# Fitting a Nanobody to a Helix-Turn-Helix Protein

A surface that mixes greasy, hydroxyl-bearing and charged side chains poses a chemical problem: a binder must cover the nonpolar parts while compensating any polar group that it strips of water. The site studied here, on an HTH domain-containing protein from Eggerthellaceae, presented such a mixture along a helical face and its neighbouring loops.

Target sequence: MSSAQKRILGYISAETTLSDGVRCSKKELAKQAGCSVQTVDRAIFRLRKLGLVEVEECHAESGAQTANLYRAKR

The binder was a nanobody (VHH) with this starting sequence: QLQLVESGGGLVQAGGSLRLSCTASGSFNYIGWFRQGPGKEREFVAVIVVLVKLAYYVDSVKGRFTISRDNAKNTLYLQMNSLKSEDTAVYYCAATAAGDGGGSYWGKGTRVTVSS

Folding the sequences together gives this model.
Amino acid sequence: MSSAQKRILGYISAETTLSDGVRCSKKELAKQAGCSVQTVDRAIFRLRKLGLVEVEECHAESGAQTANLYRAKR
Amino acid sequence: QLQLVESGGGLVQAGGSLRLSCTASGSFNYIGWFRQGPGKEREFVAVIVVLVKLAYYVDSVKGRFTISRDNAKNTLYLQMNSLKSEDTAVYYCAATAAGDGGGSYWGKGTRVTVSS
């Protein structure tokens, strides 16, 4: 598992324990993980495929995606 | 139902060390340490994600704190070295139970005071 994947999983796991998940934008998550938004996208895709993270997508009324709800799974 | 019992807190001088213990009565997907300092919100310290054997720390404790498990005793440890006054807090063990339902289970906490 990459360094970015580890930081993202660890952060989401901590927030799931504290607050039943974390609602944030991909940009905010990238800042927290110290990586690019592209790296966040790849990491989240992989963590979902591994069954480690759940994502609930949130959209503005315009249809633009604004923030997601992330939870550690299993 | 998951039960968590912390121990090992106390008074220690800055630069000193303490080891906290947390005994769990059940299975969990992730387990870790959280702390609440005087007048502050509860914050993350360290977590183990069990399935992938990942240990993850808040930046302010990296290199000073080590989280570990004794699986035979179902016990989580936090070795705290090079303690600073800002580490003063009530330390909580918390976990998300394995199996049905989400939700976190919390210990009652153990107090750590770091004097200058």

All structures and binding outcomes described here were computed, not measured. In each trial a script mutated the best nanobody so far, called the template. Residues are numbered sequentially along each chain, not by an antibody scheme.

## 1. p.Leu51Ile, p.Val52Tyr and p.Tyr56Glu

In the starting binder, Leu51 grazed target Leu52, Val52 rested against target Met1 and Leu52, and Tyr56 lay across target Arg7, Gly10 and Tyr11.

Together the mutations were predicted to be very harmful, and no reliable binding arrangement emerged. Losing the ring over the helix or crowding position 52 could have been responsible.

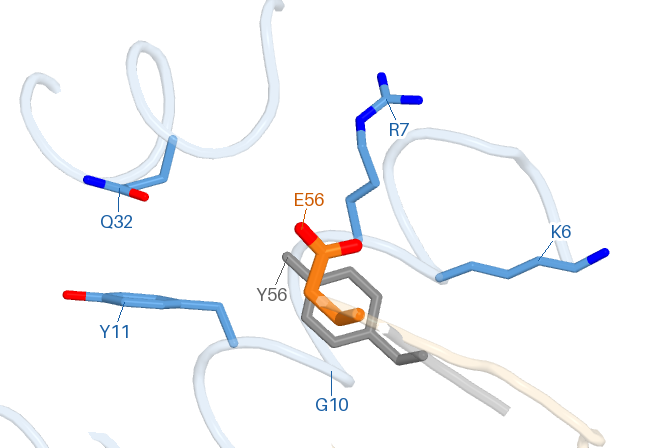
Binder mutation p.Tyr56Glu, with the old side chain gray, the new one orange, and target residues including Arg7, Gly10 and Tyr11 blue. Each close-up shows one of several predicted models, with close polar atoms joined by dashes; the text follows the consensus of the predictions, so the two can differ.

## 2. p.Val49Asn, p.Leu54Trp and p.Tyr56Ile

All these binder positions faced the helix: Val49 met target Leu9, Leu54 met target Lys6 and Leu9, and Tyr56 covered target Arg7, Gly10 and Tyr11.

This set was also predicted to be severely harmful. The nanobody could not be placed with confidence, perhaps because a fitted nonpolar patch had changed in both shape and polarity.

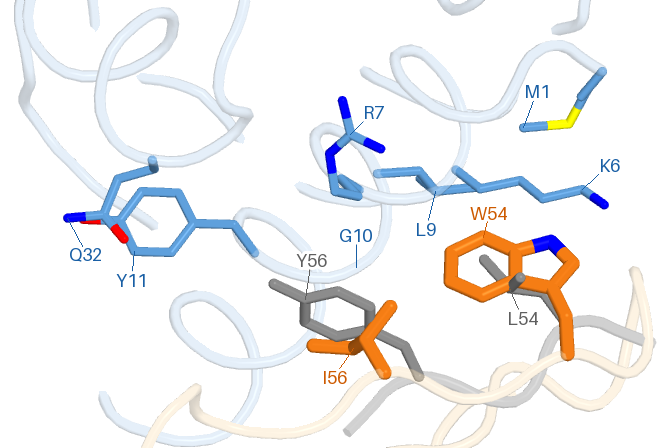
Mutations p.Tyr56Ile and p.Leu54Trp beside target Lys6, Arg7, Leu9, Gly10 and Tyr11.

## 3. p.Tyr30His, p.Val52Pro and p.Ala94Ser

Binder Tyr30 leaned on target Ser13 and Ala72, Val52 touched target Met1 and Leu52, and Ala94 just reached target Thr17.

The predicted effect was very harmful, leaving no convincing complex. Histidine's smaller ring or proline's constraint on the backbone may have mattered, but their effects were not separated.

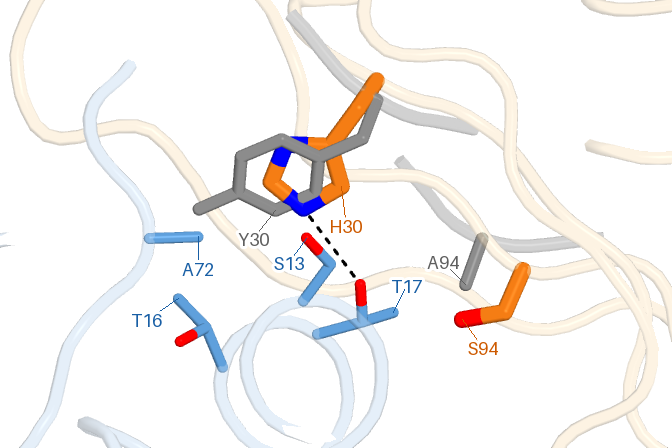
Mutations p.Tyr30His and p.Ala94Ser near target Ser13, Thr16, Thr17 and Ala72.

## 4. p.Ala55Arg, p.Thr96Ile and p.Asp100Pro

Binder Thr96 brushed target Thr17, while the binder's Ala55 and Asp100 had no consistent partner across the interface.

The combination was predicted to be greatly helpful and became the template. Ile96 now packed against target Thr16 and Thr17, plausibly because exchanging a hydroxyl for more hydrocarbon let it reach their methyl groups. Binder Arg55 and Pro100 made no lasting contact, although they might have contributed through charge or loop stiffness.

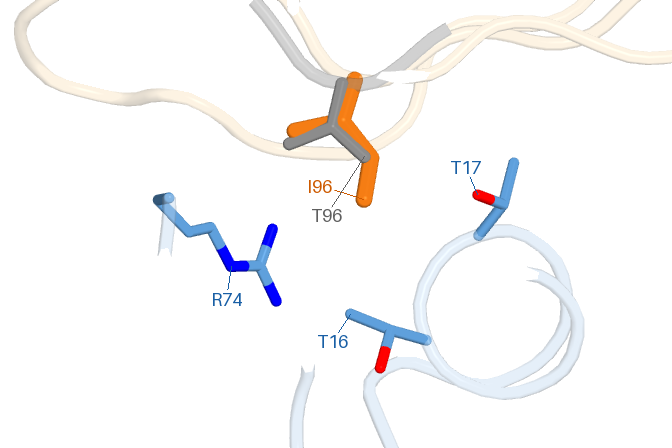
Mutation p.Thr96Ile with target Thr16, Thr17 and Arg74.

## 5. p.Leu51Ile

Binder Leu51, which only skimmed target Leu52, was exchanged for its isomer.

The swap was predicted to be harmless but brought no gain, so the template stayed. Isoleucine made the same glancing contact. This suggested that the damage in trial 1 had come from the other mutations.

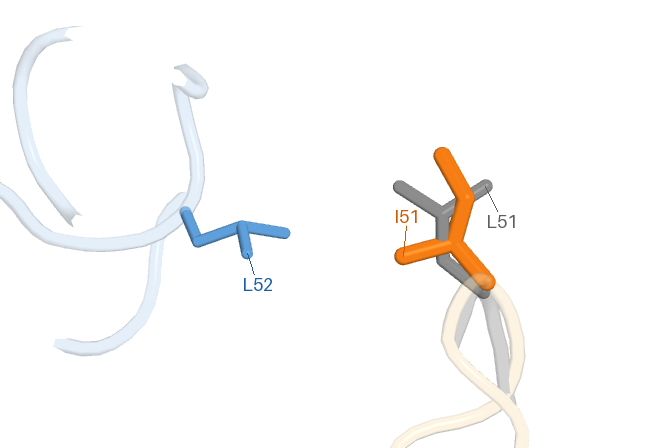
Mutation p.Leu51Ile next to target Leu52.

## 6. p.Tyr30Glu

In the template, Tyr30 lay against target Ser13, Ala72 and Lys73 and hydrogen-bonded to the backbone of that lysine.

Glutamate here was predicted to be highly harmful. It touched target Ser13 and formed hydrogen bonds to target Ser13 and Thr17, but no longer reached target Ala72 or Lys73. Binder Tyr56 also slipped off target Tyr11. The new bonds probably could not repay the lost packing and the cost of partly burying a carboxylate.

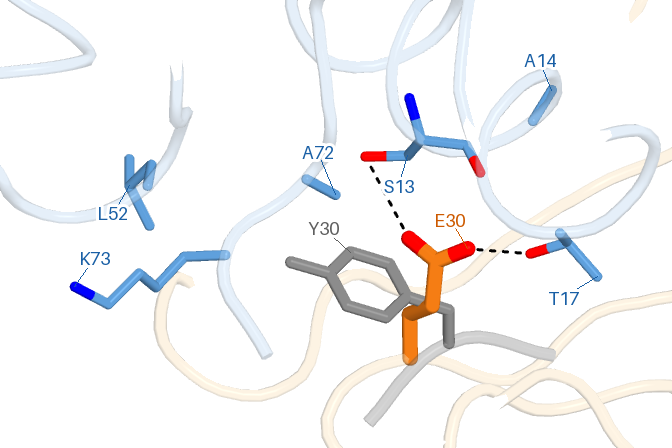
Mutation p.Tyr30Glu among target Ser13, Thr17, Ala72 and Lys73.

## 7. p.Tyr30Ile, p.Leu54Trp and p.Ala95Tyr

Binder Tyr30 spanned target Ser13, Ala72 and Lys73, Leu54 sat on target Lys6 and Leu9, and Ala95 grazed target Thr17.

The prediction was strongly harmful. Ile30 kept only target Ser13, Trp54 traded target Leu9 for Met1, and Tyr95 found no steady partner. Binder Lys62 also came near the like-charged target Arg7. Poorer packing and repulsion may both have contributed.

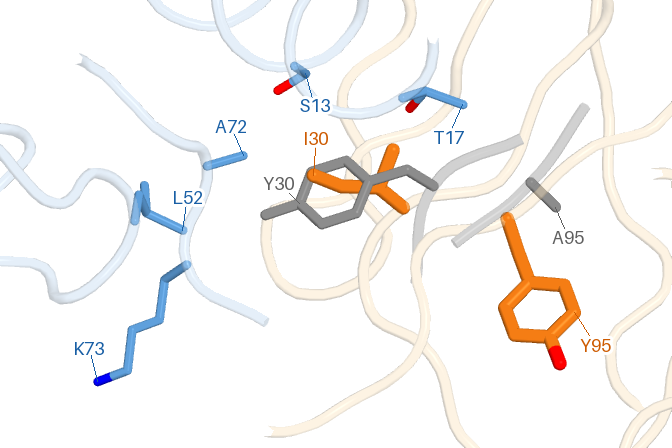
Mutations p.Tyr30Ile and p.Ala95Tyr with target Ser13, Thr17, Ala72 and Lys73.

## 8. p.Leu51Tyr

An aromatic ring replaced binder Leu51, which had made marginal contact with target Leu52.

This single mutation was predicted to be very harmful. Tyr51 packed against target Leu52, while binder Val49 left target Leu9. The bulky ring may have disturbed the seating of its loop, though the contacts alone did not explain so large a penalty.

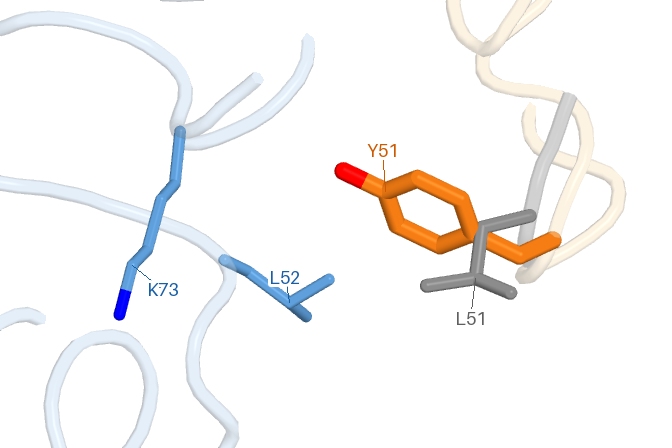
Mutation p.Leu51Tyr beside target Leu52 and Lys73.

## 9. p.Leu54Asp, p.Ile96Asp and p.Ser104Gln

Binder Leu54 covered target Lys6 and Leu9, Ile96 covered target Thr16 and Thr17, and Ser104 hydrogen-bonded to the backbone of target Thr17.

Predicted to be severely harmful, these mutations left no dependable binding geometry. A likely cause was the placement of short, charged aspartates where hydrocarbon had packed, although the glutamine could have added to the damage.

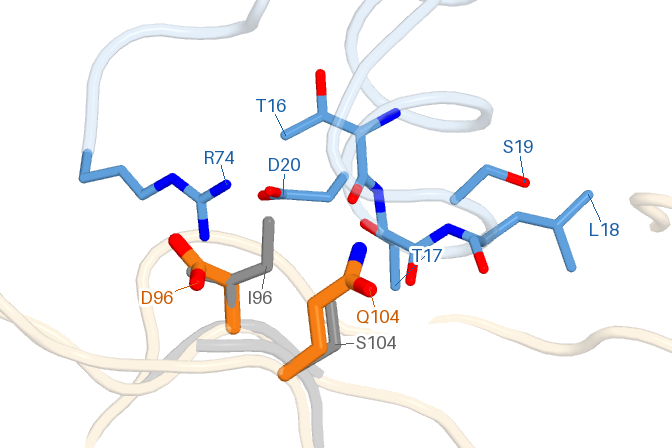
Mutations p.Ser104Gln and p.Ile96Asp, laid onto the template's pose, near target Thr16, Thr17, Leu18 and Arg74.

## 10. p.Asn29Lys

The template's Asn29 made only slight contact with target Arg74.

Lysine was predicted to be harmless, with no real advantage, and was not kept. It lay along target Arg74 and hydrogen-bonded to its backbone, while binder Val47 gained contact with target Ala14. The cost of ordering a flexible, positive side chain beside an arginine may have cancelled these gains.

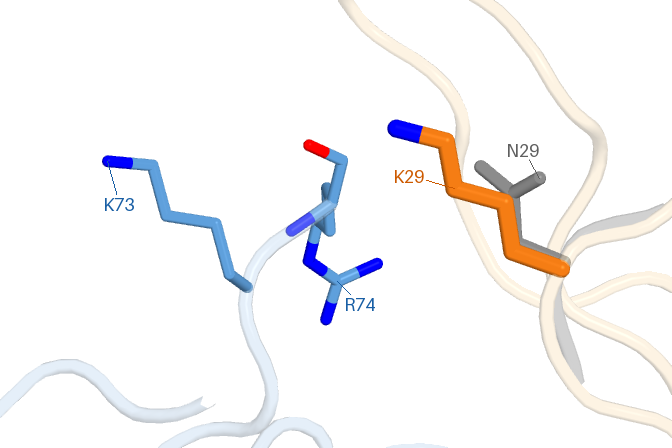
Mutation p.Asn29Lys with target Lys73 and Arg74.

## 11. p.Leu54Tyr, p.Gly102Asp and p.Gly103Glu

Binder Leu54 rested on target Lys6 and Leu9. The backbone of binder Gly102 hydrogen-bonded to target Arg74, which the neighbouring Gly103 brushed.

The result was predicted to be very harmful. Tyr54 held only target Lys6, and neither acid formed a salt bridge with target Arg74. Binder Tyr30 lost its packing against target Lys73, as did binder Val52 against target Leu52. Packing, and possibly useful glycine flexibility, seemed to have been lost with no charge pairing in return.

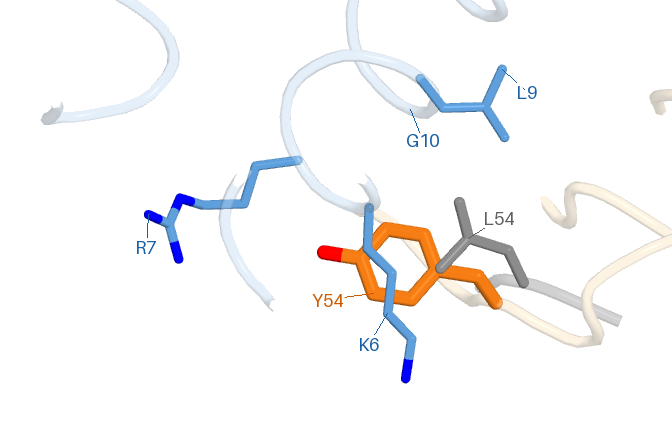
Mutation p.Leu54Tyr near target Lys6, Arg7, Leu9 and Gly10.

## 12. p.Ser104Ile

Binder Ser104 formed a hydrogen bond to the backbone of target Thr17.

Isoleucine in its place was predicted to be highly harmful, and no trustworthy complex was found. Its side chain cannot hydrogen-bond, so it may have left a polar group unsatisfied while forcing branched bulk against the helix end.

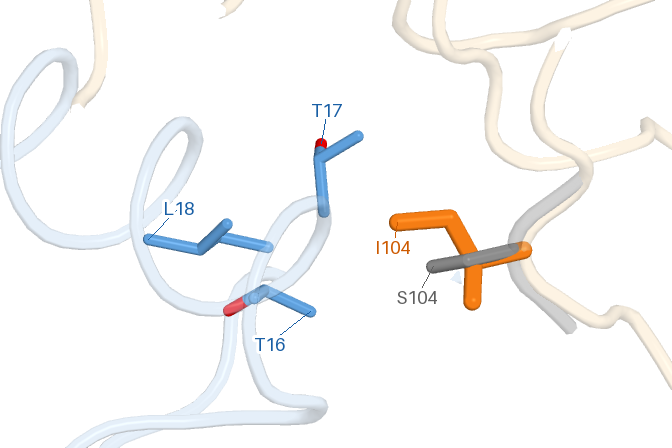
Mutation p.Ser104Ile, laid onto the template's pose, beside target Thr16, Thr17 and Leu18.

## 13. p.Tyr30Asn, p.Tyr56Phe and p.Ser104Arg

Binder Tyr30 engaged target Ser13, Ala72 and Lys73, Tyr56 covered target Arg7, Gly10 and Tyr11, and Ser104 bonded to the backbone of target Thr17.

On balance the set was predicted to be harmless, and the template was unchanged. Asn30 hydrogen-bonded to target Ser13, and Phe56 retained target Gly10 and Tyr11. Arg104 bonded to the backbone of target Thr17 and Leu18 and stretched along target Thr17, Ser19 and Asp20. Its added reach may have offset what the tyrosines had supplied.

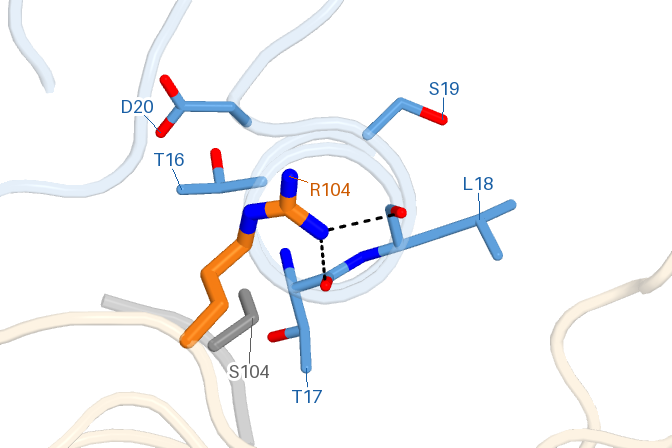
Mutation p.Ser104Arg with target Thr16 through Asp20.

## 14. p.Ser104Thr

This mutation added a methyl group to binder Ser104, the hydrogen-bond partner of the target's Thr17 backbone.

Threonine was predicted to be helpful and entered the template. It packed against target Thr17 and hydrogen-bonded to target Arg74 instead. Binder Val47 gained target Ala14, while binder Val49 loosened from target Leu9. Threonine probably suited the site by adding nonpolar surface while keeping a hydroxyl.

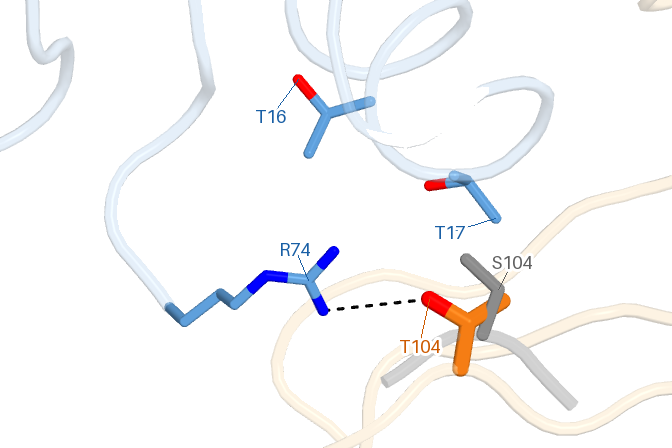
Mutation p.Ser104Thr among target Thr16, Thr17 and Arg74.

## 15. p.Tyr30Ser, p.Ala95Gly and p.Gly102Ser

Binder Tyr30 still bridged target Ser13, Ala72 and Lys73, whereas Ala95 skimmed target Thr17 and Gly102 now only skimmed target Arg74.

These mutations were predicted to be harmful. Ser30 scarcely reached target Ser13 and Thr17, and the other new residues remained peripheral. Binder Ile96 lost target Thr17, and contacts gained elsewhere apparently did not compensate. Removal of the ring was a plausible cause, but was not isolated.

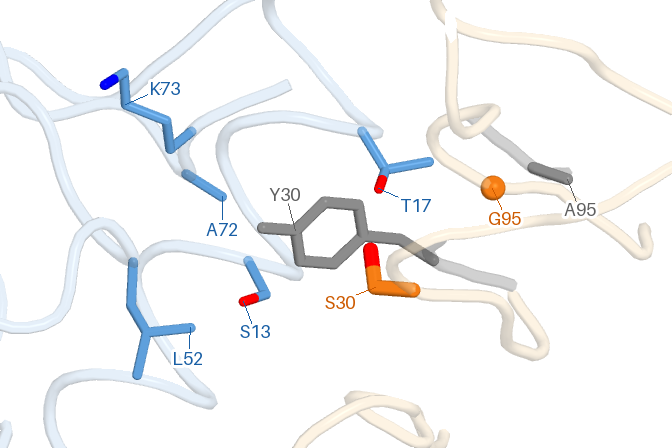
Mutations p.Tyr30Ser and p.Ala95Gly near target Ser13, Thr17, Ala72 and Lys73.

## 16. p.Tyr56Leu, p.Ala95Ser and p.Gly102Trp

Binder Tyr56 lay over target Arg7, Gly10 and Tyr11, with Ala95 just touching target Thr17 and Gly102 just touching target Arg74.

A very harmful effect was predicted, with no credible placement of the binder. Every nonaromatic replacement at position 56 had ended this way, always alongside other mutations. A flat ring may best fill the space above target Gly10, which has no side chain.

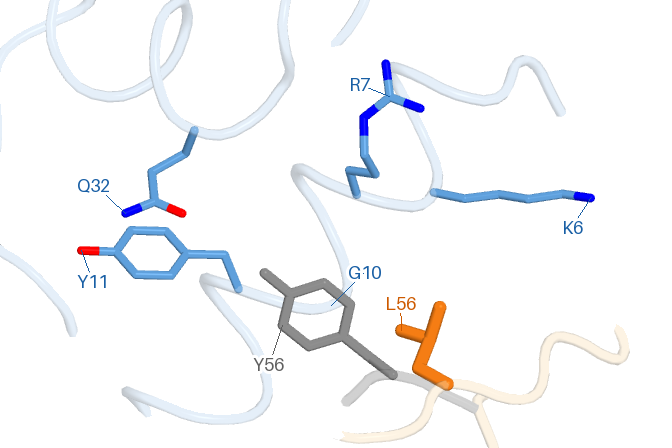
Mutation p.Tyr56Leu beside target Arg7, Gly10 and Tyr11.

## 17. p.Leu51Trp, p.Ile96His and p.Thr104Val

Binder Leu51 grazed target Leu52, and Ile96 contacted target Thr16, Thr17 and Arg74. Binder Thr104 touched target Thr17 and hydrogen-bonded to target Arg74.

The trio was predicted to be strongly harmful. Trp51 pressed on target Leu52, His96 kept only target Arg74, and Val104 retained its packing without the hydrogen bond. Each could have contributed, since earlier trials had pointed against a ring at 51 and toward hydrocarbon at 96 and a polar group at 104.

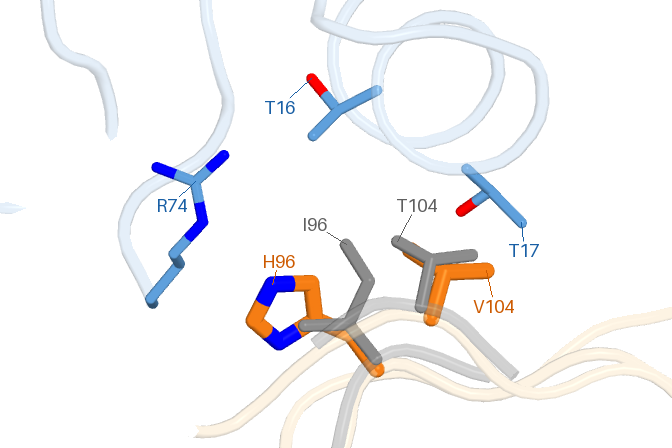
Mutations p.Ile96His and p.Thr104Val with target Thr16, Thr17 and Arg74.

## 18. p.Val47Trp, p.Val49Leu and p.Leu54Arg

Binder Val47 sat against target Ala14, Val49 brushed target Leu9 and Ser13, and Leu54 met target Lys6 and Leu9.

Enlarging them all was predicted to be very harmful, and the complex could not be modelled confidently. The extra bulk may have held the helix away, and arginine might have been repelled by target Lys6.

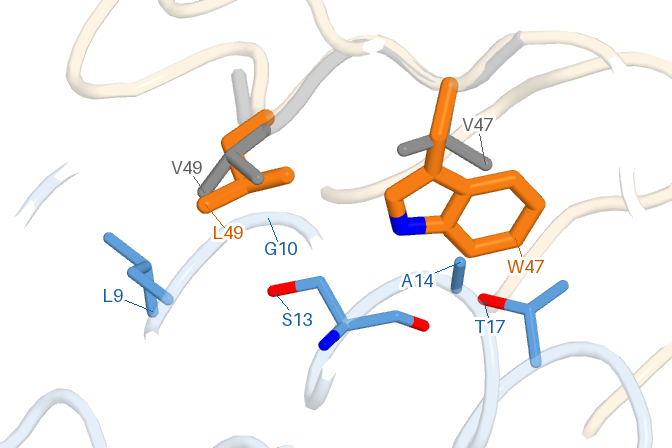
Mutations p.Val49Leu and p.Val47Trp, laid onto the template's pose, near target Leu9, Ser13 and Ala14.

## What the target asked of a binder

The best design was the template from trial 14, carrying p.Ala55Arg, p.Thr96Ile, p.Asp100Pro and p.Ser104Thr. It was predicted to bind far better than the start, with a confidently modelled interface.

Final sequence: QLQLVESGGGLVQAGGSLRLSCTASGSFNYIGWFRQGPGKEREFVAVIVVLVKLRYYVDSVKGRFTISRDNAKNTLYLQMNSLKSEDTAVYYCAAIAAGPGGGTYWGKGTRVTVSS

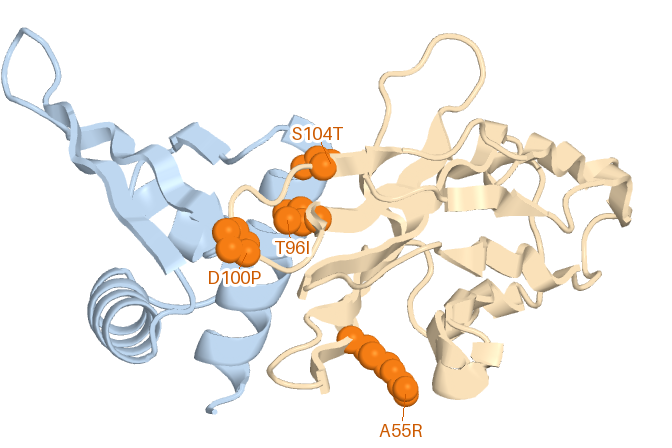
The final complex, with the target pale blue, the binder pale orange and side chains that differ from the start as orange spheres.

The predictions favored a largely nonpolar binder face along the target helix: an aromatic ring at 56 over target Gly10 and Tyr11, leucine at 54 against target Lys6 and Leu9, and isoleucine at 96 against target Thr16 and Thr17. Binder Val47 and Val52 extended this face. All these preferences were inferred from combined mutations. Binder Phe34, Arg42, Phe44 and Trp106 together covered target Ala14, Thr17 and Leu18, but were never varied.

At binder position 104 the predictions favored a hydrogen-bonding side chain, with threonine the best tried. At 30 they favored tyrosine, linking target Ser13 to Ala72 and Lys73, although asparagine was tolerated alongside binder Phe56 and Arg104. They disfavored glutamate at 30, a large ring at 51 and a purely nonpolar side chain at 104, as well as combinations that put charge or extra bulk at 54. Despite the target's lysines and arginines, every variant that introduced an acidic residue was predicted to bind far worse.